The starting design is a 124-residue nanobody set against a PadR family transcriptional regulator from Eubacteriales.

Target: MIQVYYMMNGVTGMSLKHGLLGILNYGSMTGYDLNKVFEDSLSFFWKAQQSQIYRELASLERLGLISSELVVQDGRPNKKVYRITGEGRKELDSWLRSGLSDDLFIKRSGFLMKVFFSGELRPEETARMLRAYLARCEAELKAMEQIPAVIEAHRLPGDRPEKALCWRMTALYGLDYYRMQISWAKKAIAELEAGQ

Starting nanobody: QVQLVESGGGLVQAGDSLRLACAASGINFSLQEVGWFRQAPGKEREYIARIGLSGDYAYYADSVKGRYTISRDNAKNTAYLQMNSLKPEDTANYYCAAVHILAFRKKGPSPVYWGQGTQVTVSS

Here is the predicted structure of the unmutated complex.
Amino acid sequence: MIQVYYMMNGVTGMSLKHGLLGILNYGSMTGYDLNKVFEDSLSFFWKAQQSQIYRELASLERLGLISSELVVQDGRPNKKVYRITGEGRKELDSWLRSGLSDDLFIKRSGFLMKVFFSGELRPEETARMLRAYLARCEAELKAMEQIPAVIEAHRLPGDRPEKALCWRMTALYGLDYYRMQISWAKKAIAELEAGQ
Amino acid sequence: QVQLVESGGGLVQAGDSLRLACAASGINFSLQEVGWFRQAPGKEREYIARIGLSGDYAYYADSVKGRYTISRDNAKNTAYLQMNSLKPEDTANYYCAAVHILAFRKKGPSPVYWGQGTQVTVSS
């Protein structure tokens, strides 16, 4: 029971854990600021709710991979500031150096699950669902088209180019992902409307 | 409006110390990495130091390592460069630059912000 629970949580939270360690490796910050940084950086390919982020922070703290302190503020609520520990840096480094695992190849799509069972619907209903998906993918692509250029503009002169290259590679993957989704959705709609 | 203003430059003698300040306004300074650069007349801009968000981590060019210390006070929105054992070769305009970490959204923070510079002259 515990082992199954741990494995399921490990799969769902594994990259989130290391994503948070990666952000905190830049320096200490509040949970509010960390959520903003996550949204502005990793959210292209990893969606997480604020509640999930705070639960993961609590877990990382229990594991000793991060620590926190309260910072007193005049006229405002105290804020909790998080910091990566030496053990957290070791965990992040070990994870980056680890080999490929089966969990890195997890392919999960709630939308494809819906499509798979859409034979229970009238074809017009399935086409409507696919068109909504297509429109959403087109909006997502448009929203991220400038991100590779923004990444290049955020470099300090003299920065090691490897960091920006890695950031840019994930953004380019996101662009190609939505381009592929758009192409697929158009083909799927055409197949449905052709009737066979 | 984002501004970075350097101060603390001046004319000093070899062996002296100076402390430069980079005061920021109009940004969430606690999420900015800060770098110090210098440019001597007729030379290319040299990257000399960088500090992370909390001040726990710093990086130094070999030319200044052991003599310069970068620090920051996020409550005052200010970064500092303590320069010790100054040499005539350290004569340059000193610039700070700031960039928001990992801010890649389409309407997010601006690109790298630069200060206007402060002159440091070290006479022999």

Every structure and outcome described here is computed, not measured. Residues are numbered sequentially along each chain, without an antibody scheme.

The binder's CDR3 lays Ile101, Leu102 and Phe104 against a largely hydrophobic helical surface that includes the target's Tyr26, Val37, Phe44, Ile151 and Trp167. The binder's Phe37, Arg50, Val99 and Val112 gather around target Leu156, while CDR1 lies near target Asp33. Each round alters the incumbent, the best design so far.

## Round 1: L102Y

Leu102 rests against the target's Tyr26, Val37, Ser41 and Trp167. Carrying L102Y, the nanobody is probably a far weaker binder than the incumbent. No reliable binding arrangement emerges, suggesting that the site cannot accommodate a rigid, hydroxyl-bearing ring.

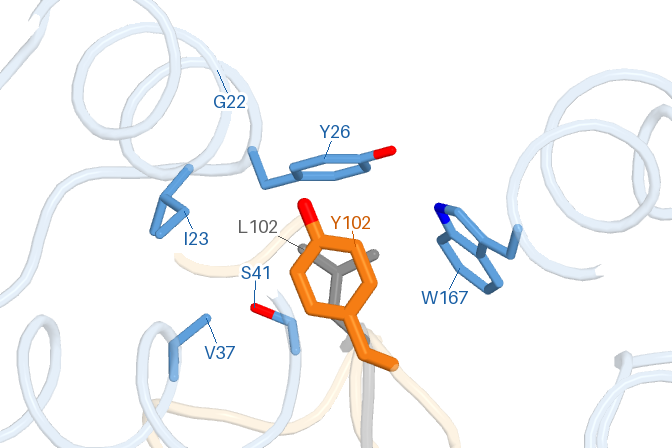
L102Y near target Tyr26, Val37 and Trp167, with the old side chain gray, the new one orange and target residues blue. These views use one predicted model apiece and draw its polar contacts as dashes; the text follows the consensus of the predictions, so the two can differ.

## Round 2: L31Y + V112I

Leu31 touches target Met29, Asp33 and Val37, and Val112 touches target Leu156. Per the model, the pair probably impairs recognition severely. The binder's placement becomes uncertain. Both side chains grow, so either could crowd its neighbours.

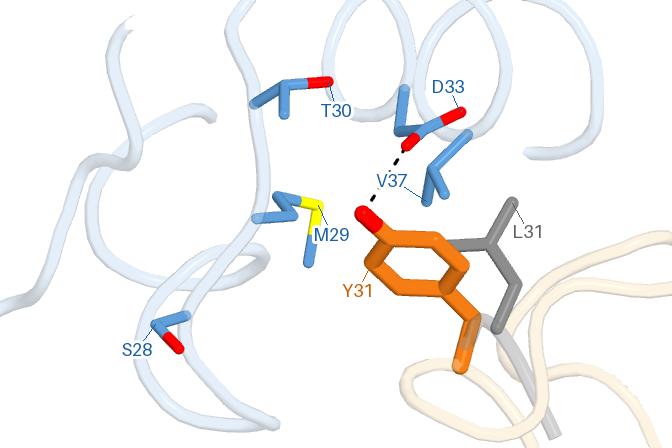
L31Y beside target Met29, Asp33 and Val37.

## Round 3: S54E + K106E

Ser54 in CDR2 meets target Ser28, while Lys106 has no lasting partner. With both substitutions, the modelled complex appears much less stable than the incumbent's and has no dependable geometry. Added negative charge may suit this acidic site poorly, though neither glutamate is tested alone.

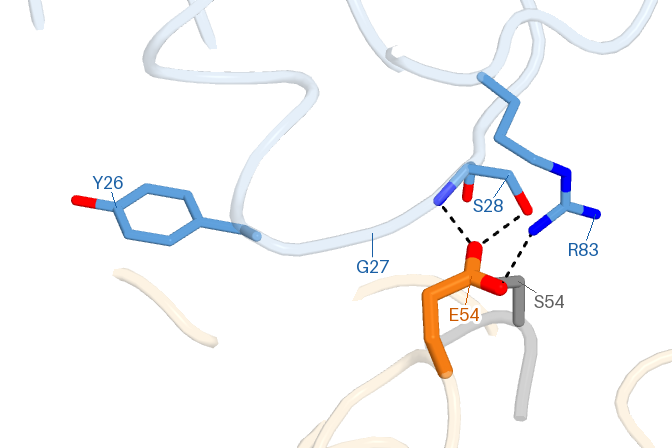
S54E near target Gly27, Ser28 and Arg83.

## Round 4: S54T + S110K

Ser54 lies against target Ser28, and Ser110 grazes target His154. This variant is predicted to bind far more weakly, without a well-defined position. Both replacements tried for Ser54 are larger, so space there may be tight, but Lys110 could equally be responsible.

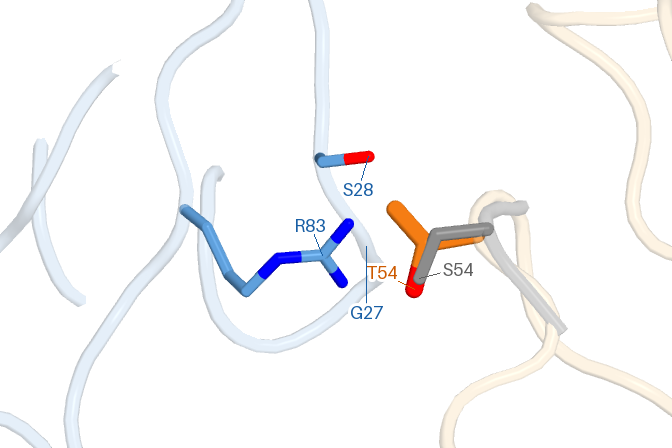
S54T near target Gly27, Ser28 and Arg83, with the variant laid onto the earlier pose.

## Round 5: N28S + L102Q

Asn28 only brushes target Asp33, whereas Leu102 nestles by target Tyr26 and Trp167. In the model, the pair probably damages recognition badly, leaving the interface unresolved. A polar amide in a hydrophobic site is the likelier cause, although it is not isolated.

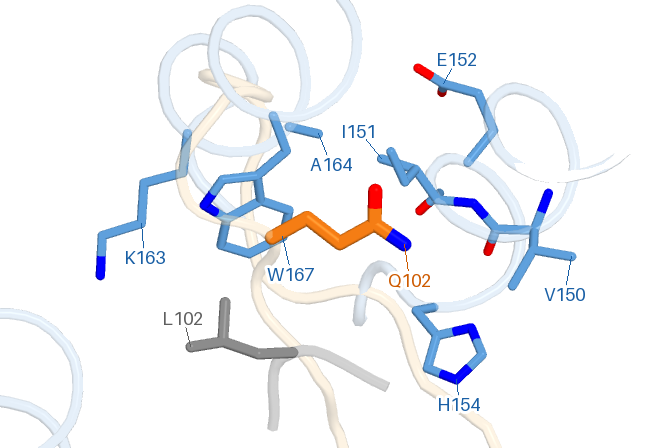
L102Q with target Ile151, His154 and Trp167, the variant laid onto the earlier pose.

## Round 6: G35V + L102Y

Gly35 makes no consistent target contact, and Leu102 adjoins target Tyr26, Val37 and Trp167. The predicted complex appears far less stable and cannot be placed reliably. L102Y does this alone, so the round shows only that Val35 offers no rescue.

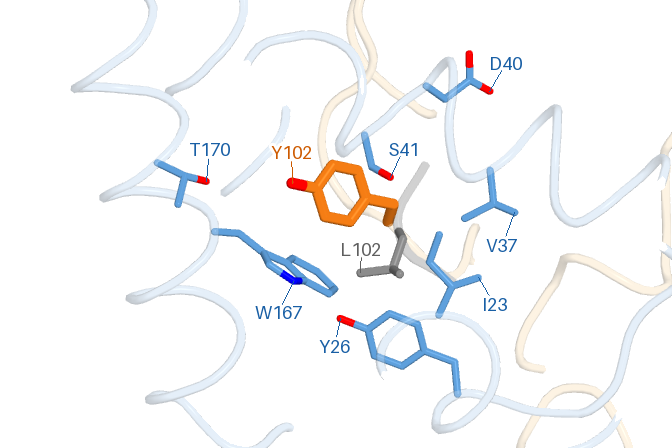
L102Y among target Ile23, Tyr26, Val37 and Trp167.

## Round 7: F104S

Phe104 contacts target Ser41, Phe44, Ile151 and Trp167, and forms a main-chain hydrogen bond with target Asp40. Carrying F104S, the nanobody is expected to be a much weaker binder. No trustworthy arrangement remains. Serine could still make the backbone bond, so the loss probably lies in the ring's hydrophobic surface.

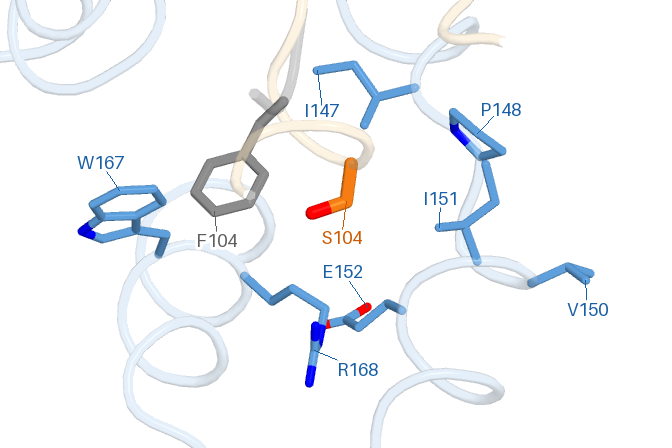
F104S with target Ile147, Ile151 and Trp167.

## Round 8: V99S

Val99 sits against target His154 and Leu156. Per the model, V99S probably leaves recognition intact. Serine merely skims His154 and loses Leu156, which suggests that valine's contacts are dispensable. With no gain, the incumbent keeps Val99.

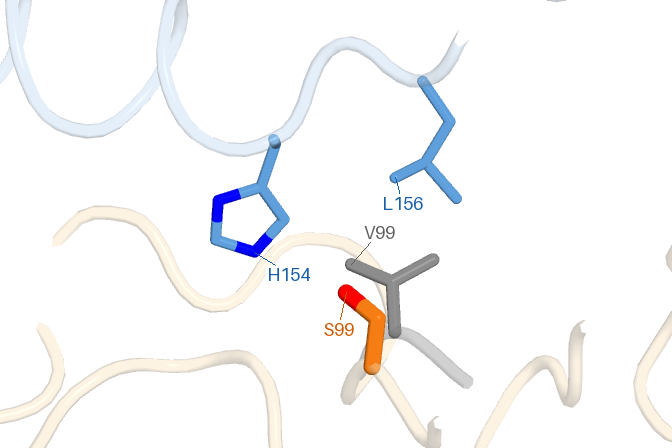
V99S beside target His154 and Leu156.

## Round 9: I101L

Ile101 leans on target Tyr26 and Val37. With I101L, the computed complex appears about as stable as the incumbent's. Leucine keeps the same partners, so similar size and hydrophobicity seem to matter more than the branch point. Ile101 is retained.

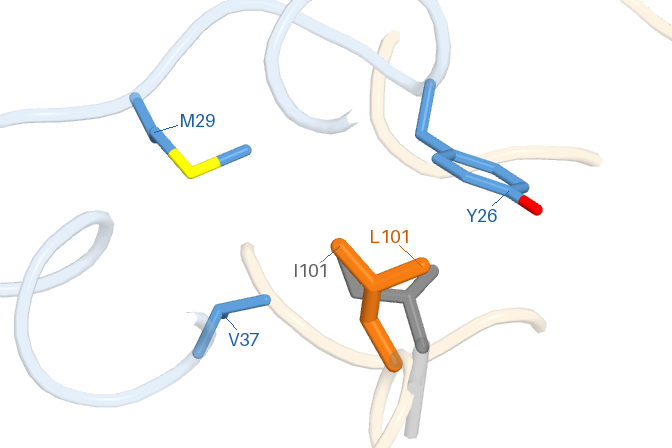
I101L against target Tyr26, Met29 and Val37.

## Round 10: L102K

Leu102 occupies the site lined by target Tyr26, Val37, Ser41 and Trp167. The lysine variant is probably a far weaker binder, and the model finds no settled position for it. Burying a charge is costly, and the results with tyrosine, glutamine and lysine together suggest a need for a compact, nonpolar side chain.

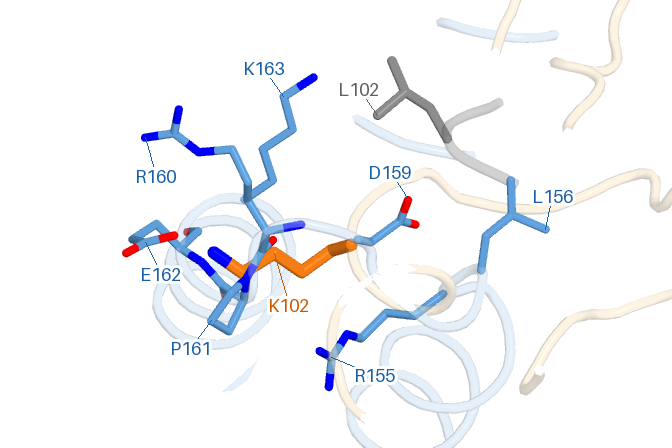
L102K with target Leu156, Asp159 and Arg160, the variant laid onto the earlier pose.

## Round 11: R50L + I101V

Arg50 lies along target Leu156 and forms a salt bridge with target Asp159, while Ile101 meets target Tyr26 and Val37. The pair is predicted to impair recognition greatly, and the docking becomes doubtful. Leucine cannot keep the salt bridge and valine has less reach, so either may contribute.

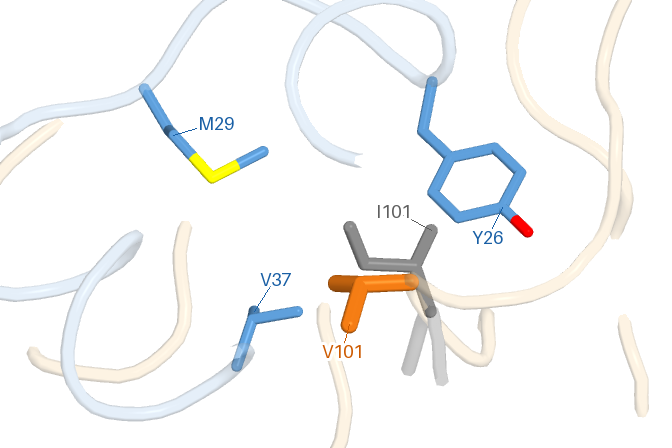
I101V near target Tyr26, Met29 and Val37.

## Round 12: I101Y

Ile101 covers target Tyr26 and Val37. Carrying I101Y, the modelled complex appears much less stable, with no credible interface. Since leucine is tolerated, tyrosine is probably too bulky or too polar.

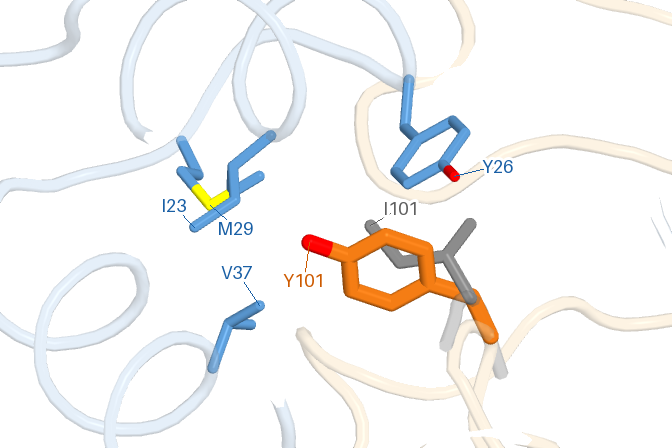
I101Y among target Ile23, Tyr26, Met29 and Val37.

## Round 13: N28E + Y57I

Asn28 makes glancing contact with target Asp33, and Tyr57 rests against and hydrogen-bonds to target Arg89. With both substitutions, the nanobody is probably a stronger binder, and it becomes the incumbent. Glu28 forms a salt bridge with target Lys36, while Ile57 has no persistent contact. The charge pair plausibly explains the gain, though the substitutions are not separated, and the Arg89 interaction seems expendable.

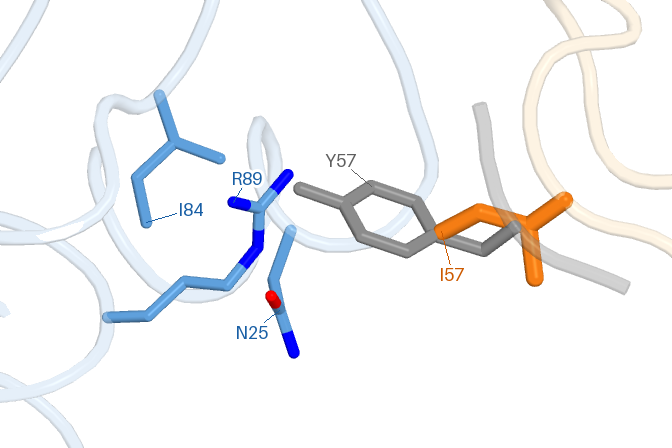
Y57I near target Asn25, Ile84 and Arg89.

## Round 14: S30H + A103K

In the new incumbent, Ser30 just reaches target Asp33, and Ala103 lightly touches target Asp40, Val150 and His154. Per the model, the pair probably enhances recognition, and both are carried forward. His30 hydrogen-bonds to Asp33, while Lys103 lies against Asp40 and makes a backbone hydrogen bond to His154. Longer side chains that complement the aspartates may be the reason, but the credit cannot be divided.

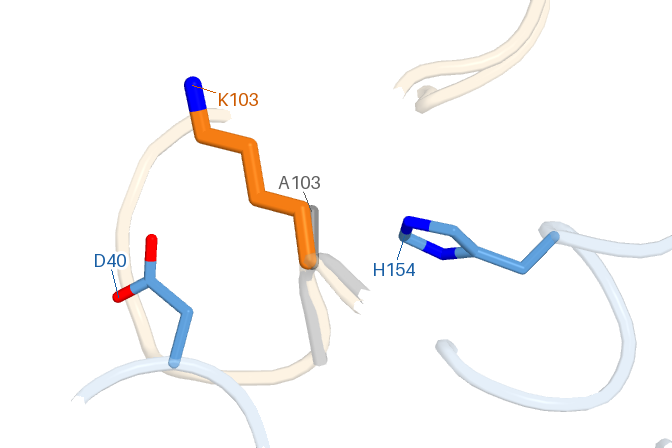
A103K beside target Asp40 and His154.

## Round 15: L31F + F104L

Leu31 now touches target Met29 and Asp33, and Phe104 meets target Ser41, Phe44, Ile151, His154 and Trp167. The predicted complex with this pair appears far less stable, so the incumbent stands. Leu104 keeps the main-chain bond to target Asp40 but loses Ser41 and Phe44. Phe31 trades target Met29 for Lys36 and Val37, and the hydrogen bond from binder His30 to target Asp33 disappears. An underfilled site at 104 would agree with F104S, and crowding at 31 with round 2, so both explanations remain open.

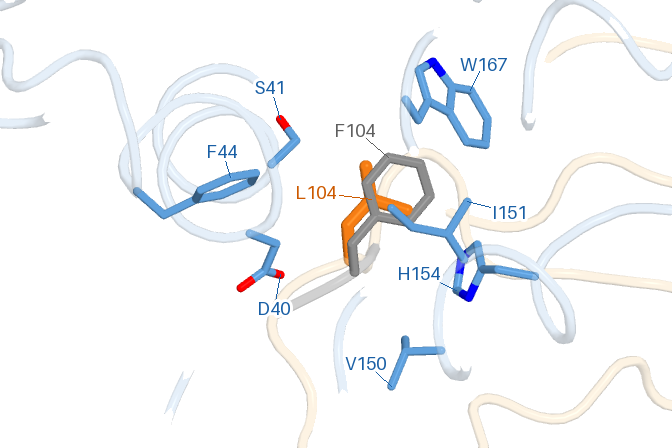
F104L among target Ser41, Phe44, Ile151 and Trp167.

## Round 16: P111G

Pro111 sits against target Ala153 and His154. Carrying P111G, the nanobody is expected to bind more strongly, and it replaces the incumbent. Gly111 makes a backbone hydrogen bond to His154, and binder Arg50 is no longer close to the like-charged target Lys163. Glycine adds flexibility and the amide hydrogen that proline lacks, which may let the loop settle against the helix end.

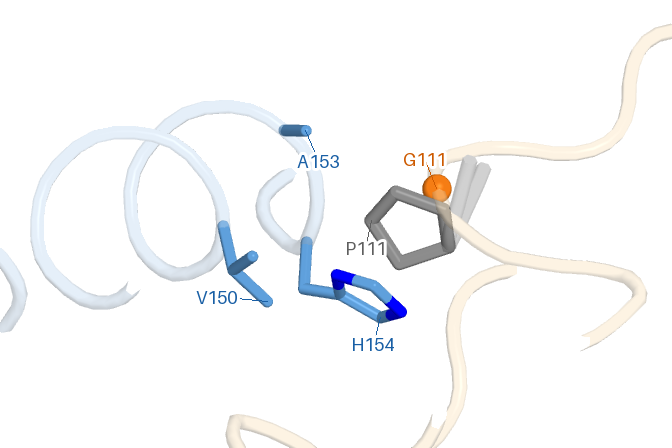
P111G near target Val150, Ala153 and His154.

## The resulting design

The best design carries N28E + S30H + Y57I + A103K + P111G. It is predicted to bind far better than the starting nanobody, with a confidently modelled interface.

Final nanobody: QVQLVESGGGLVQAGDSLRLACAASGIEFHLQEVGWFRQAPGKEREYIARIGLSGDIAYYADSVKGRYTISRDNAKNTAYLQMNSLKPEDTANYYCAAVHILKFRKKGPSGVYWGQGTQVTVSS

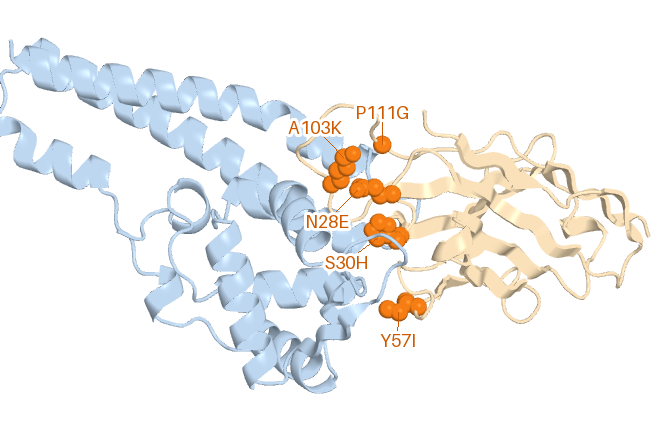
The whole final complex, with the target pale blue, the binder pale orange and side chains that differ from the start as orange spheres.

The predictions favor a hydrophobic CDR3 core against the target's Tyr26, Val37, Ile151 and Trp167: isoleucine or leucine at binder position 101, leucine at 102 and phenylalanine at 104. They disfavor tyrosine at 101 or 102, charge at 102 and a small polar residue at 104, whereas position 99 tolerates serine.

Around that core they favor complementary polar groups, on evidence from paired substitutions: binder Glu28 facing target Lys36, His30 facing target Asp33, and Lys103 beside target Asp40. Glycine at 111 is favored on its own, with its backbone bonded to target His154. More tentatively, they favor keeping binder Arg50 opposite target Asp159, and avoiding aromatic rings at 31 and larger side chains at 54.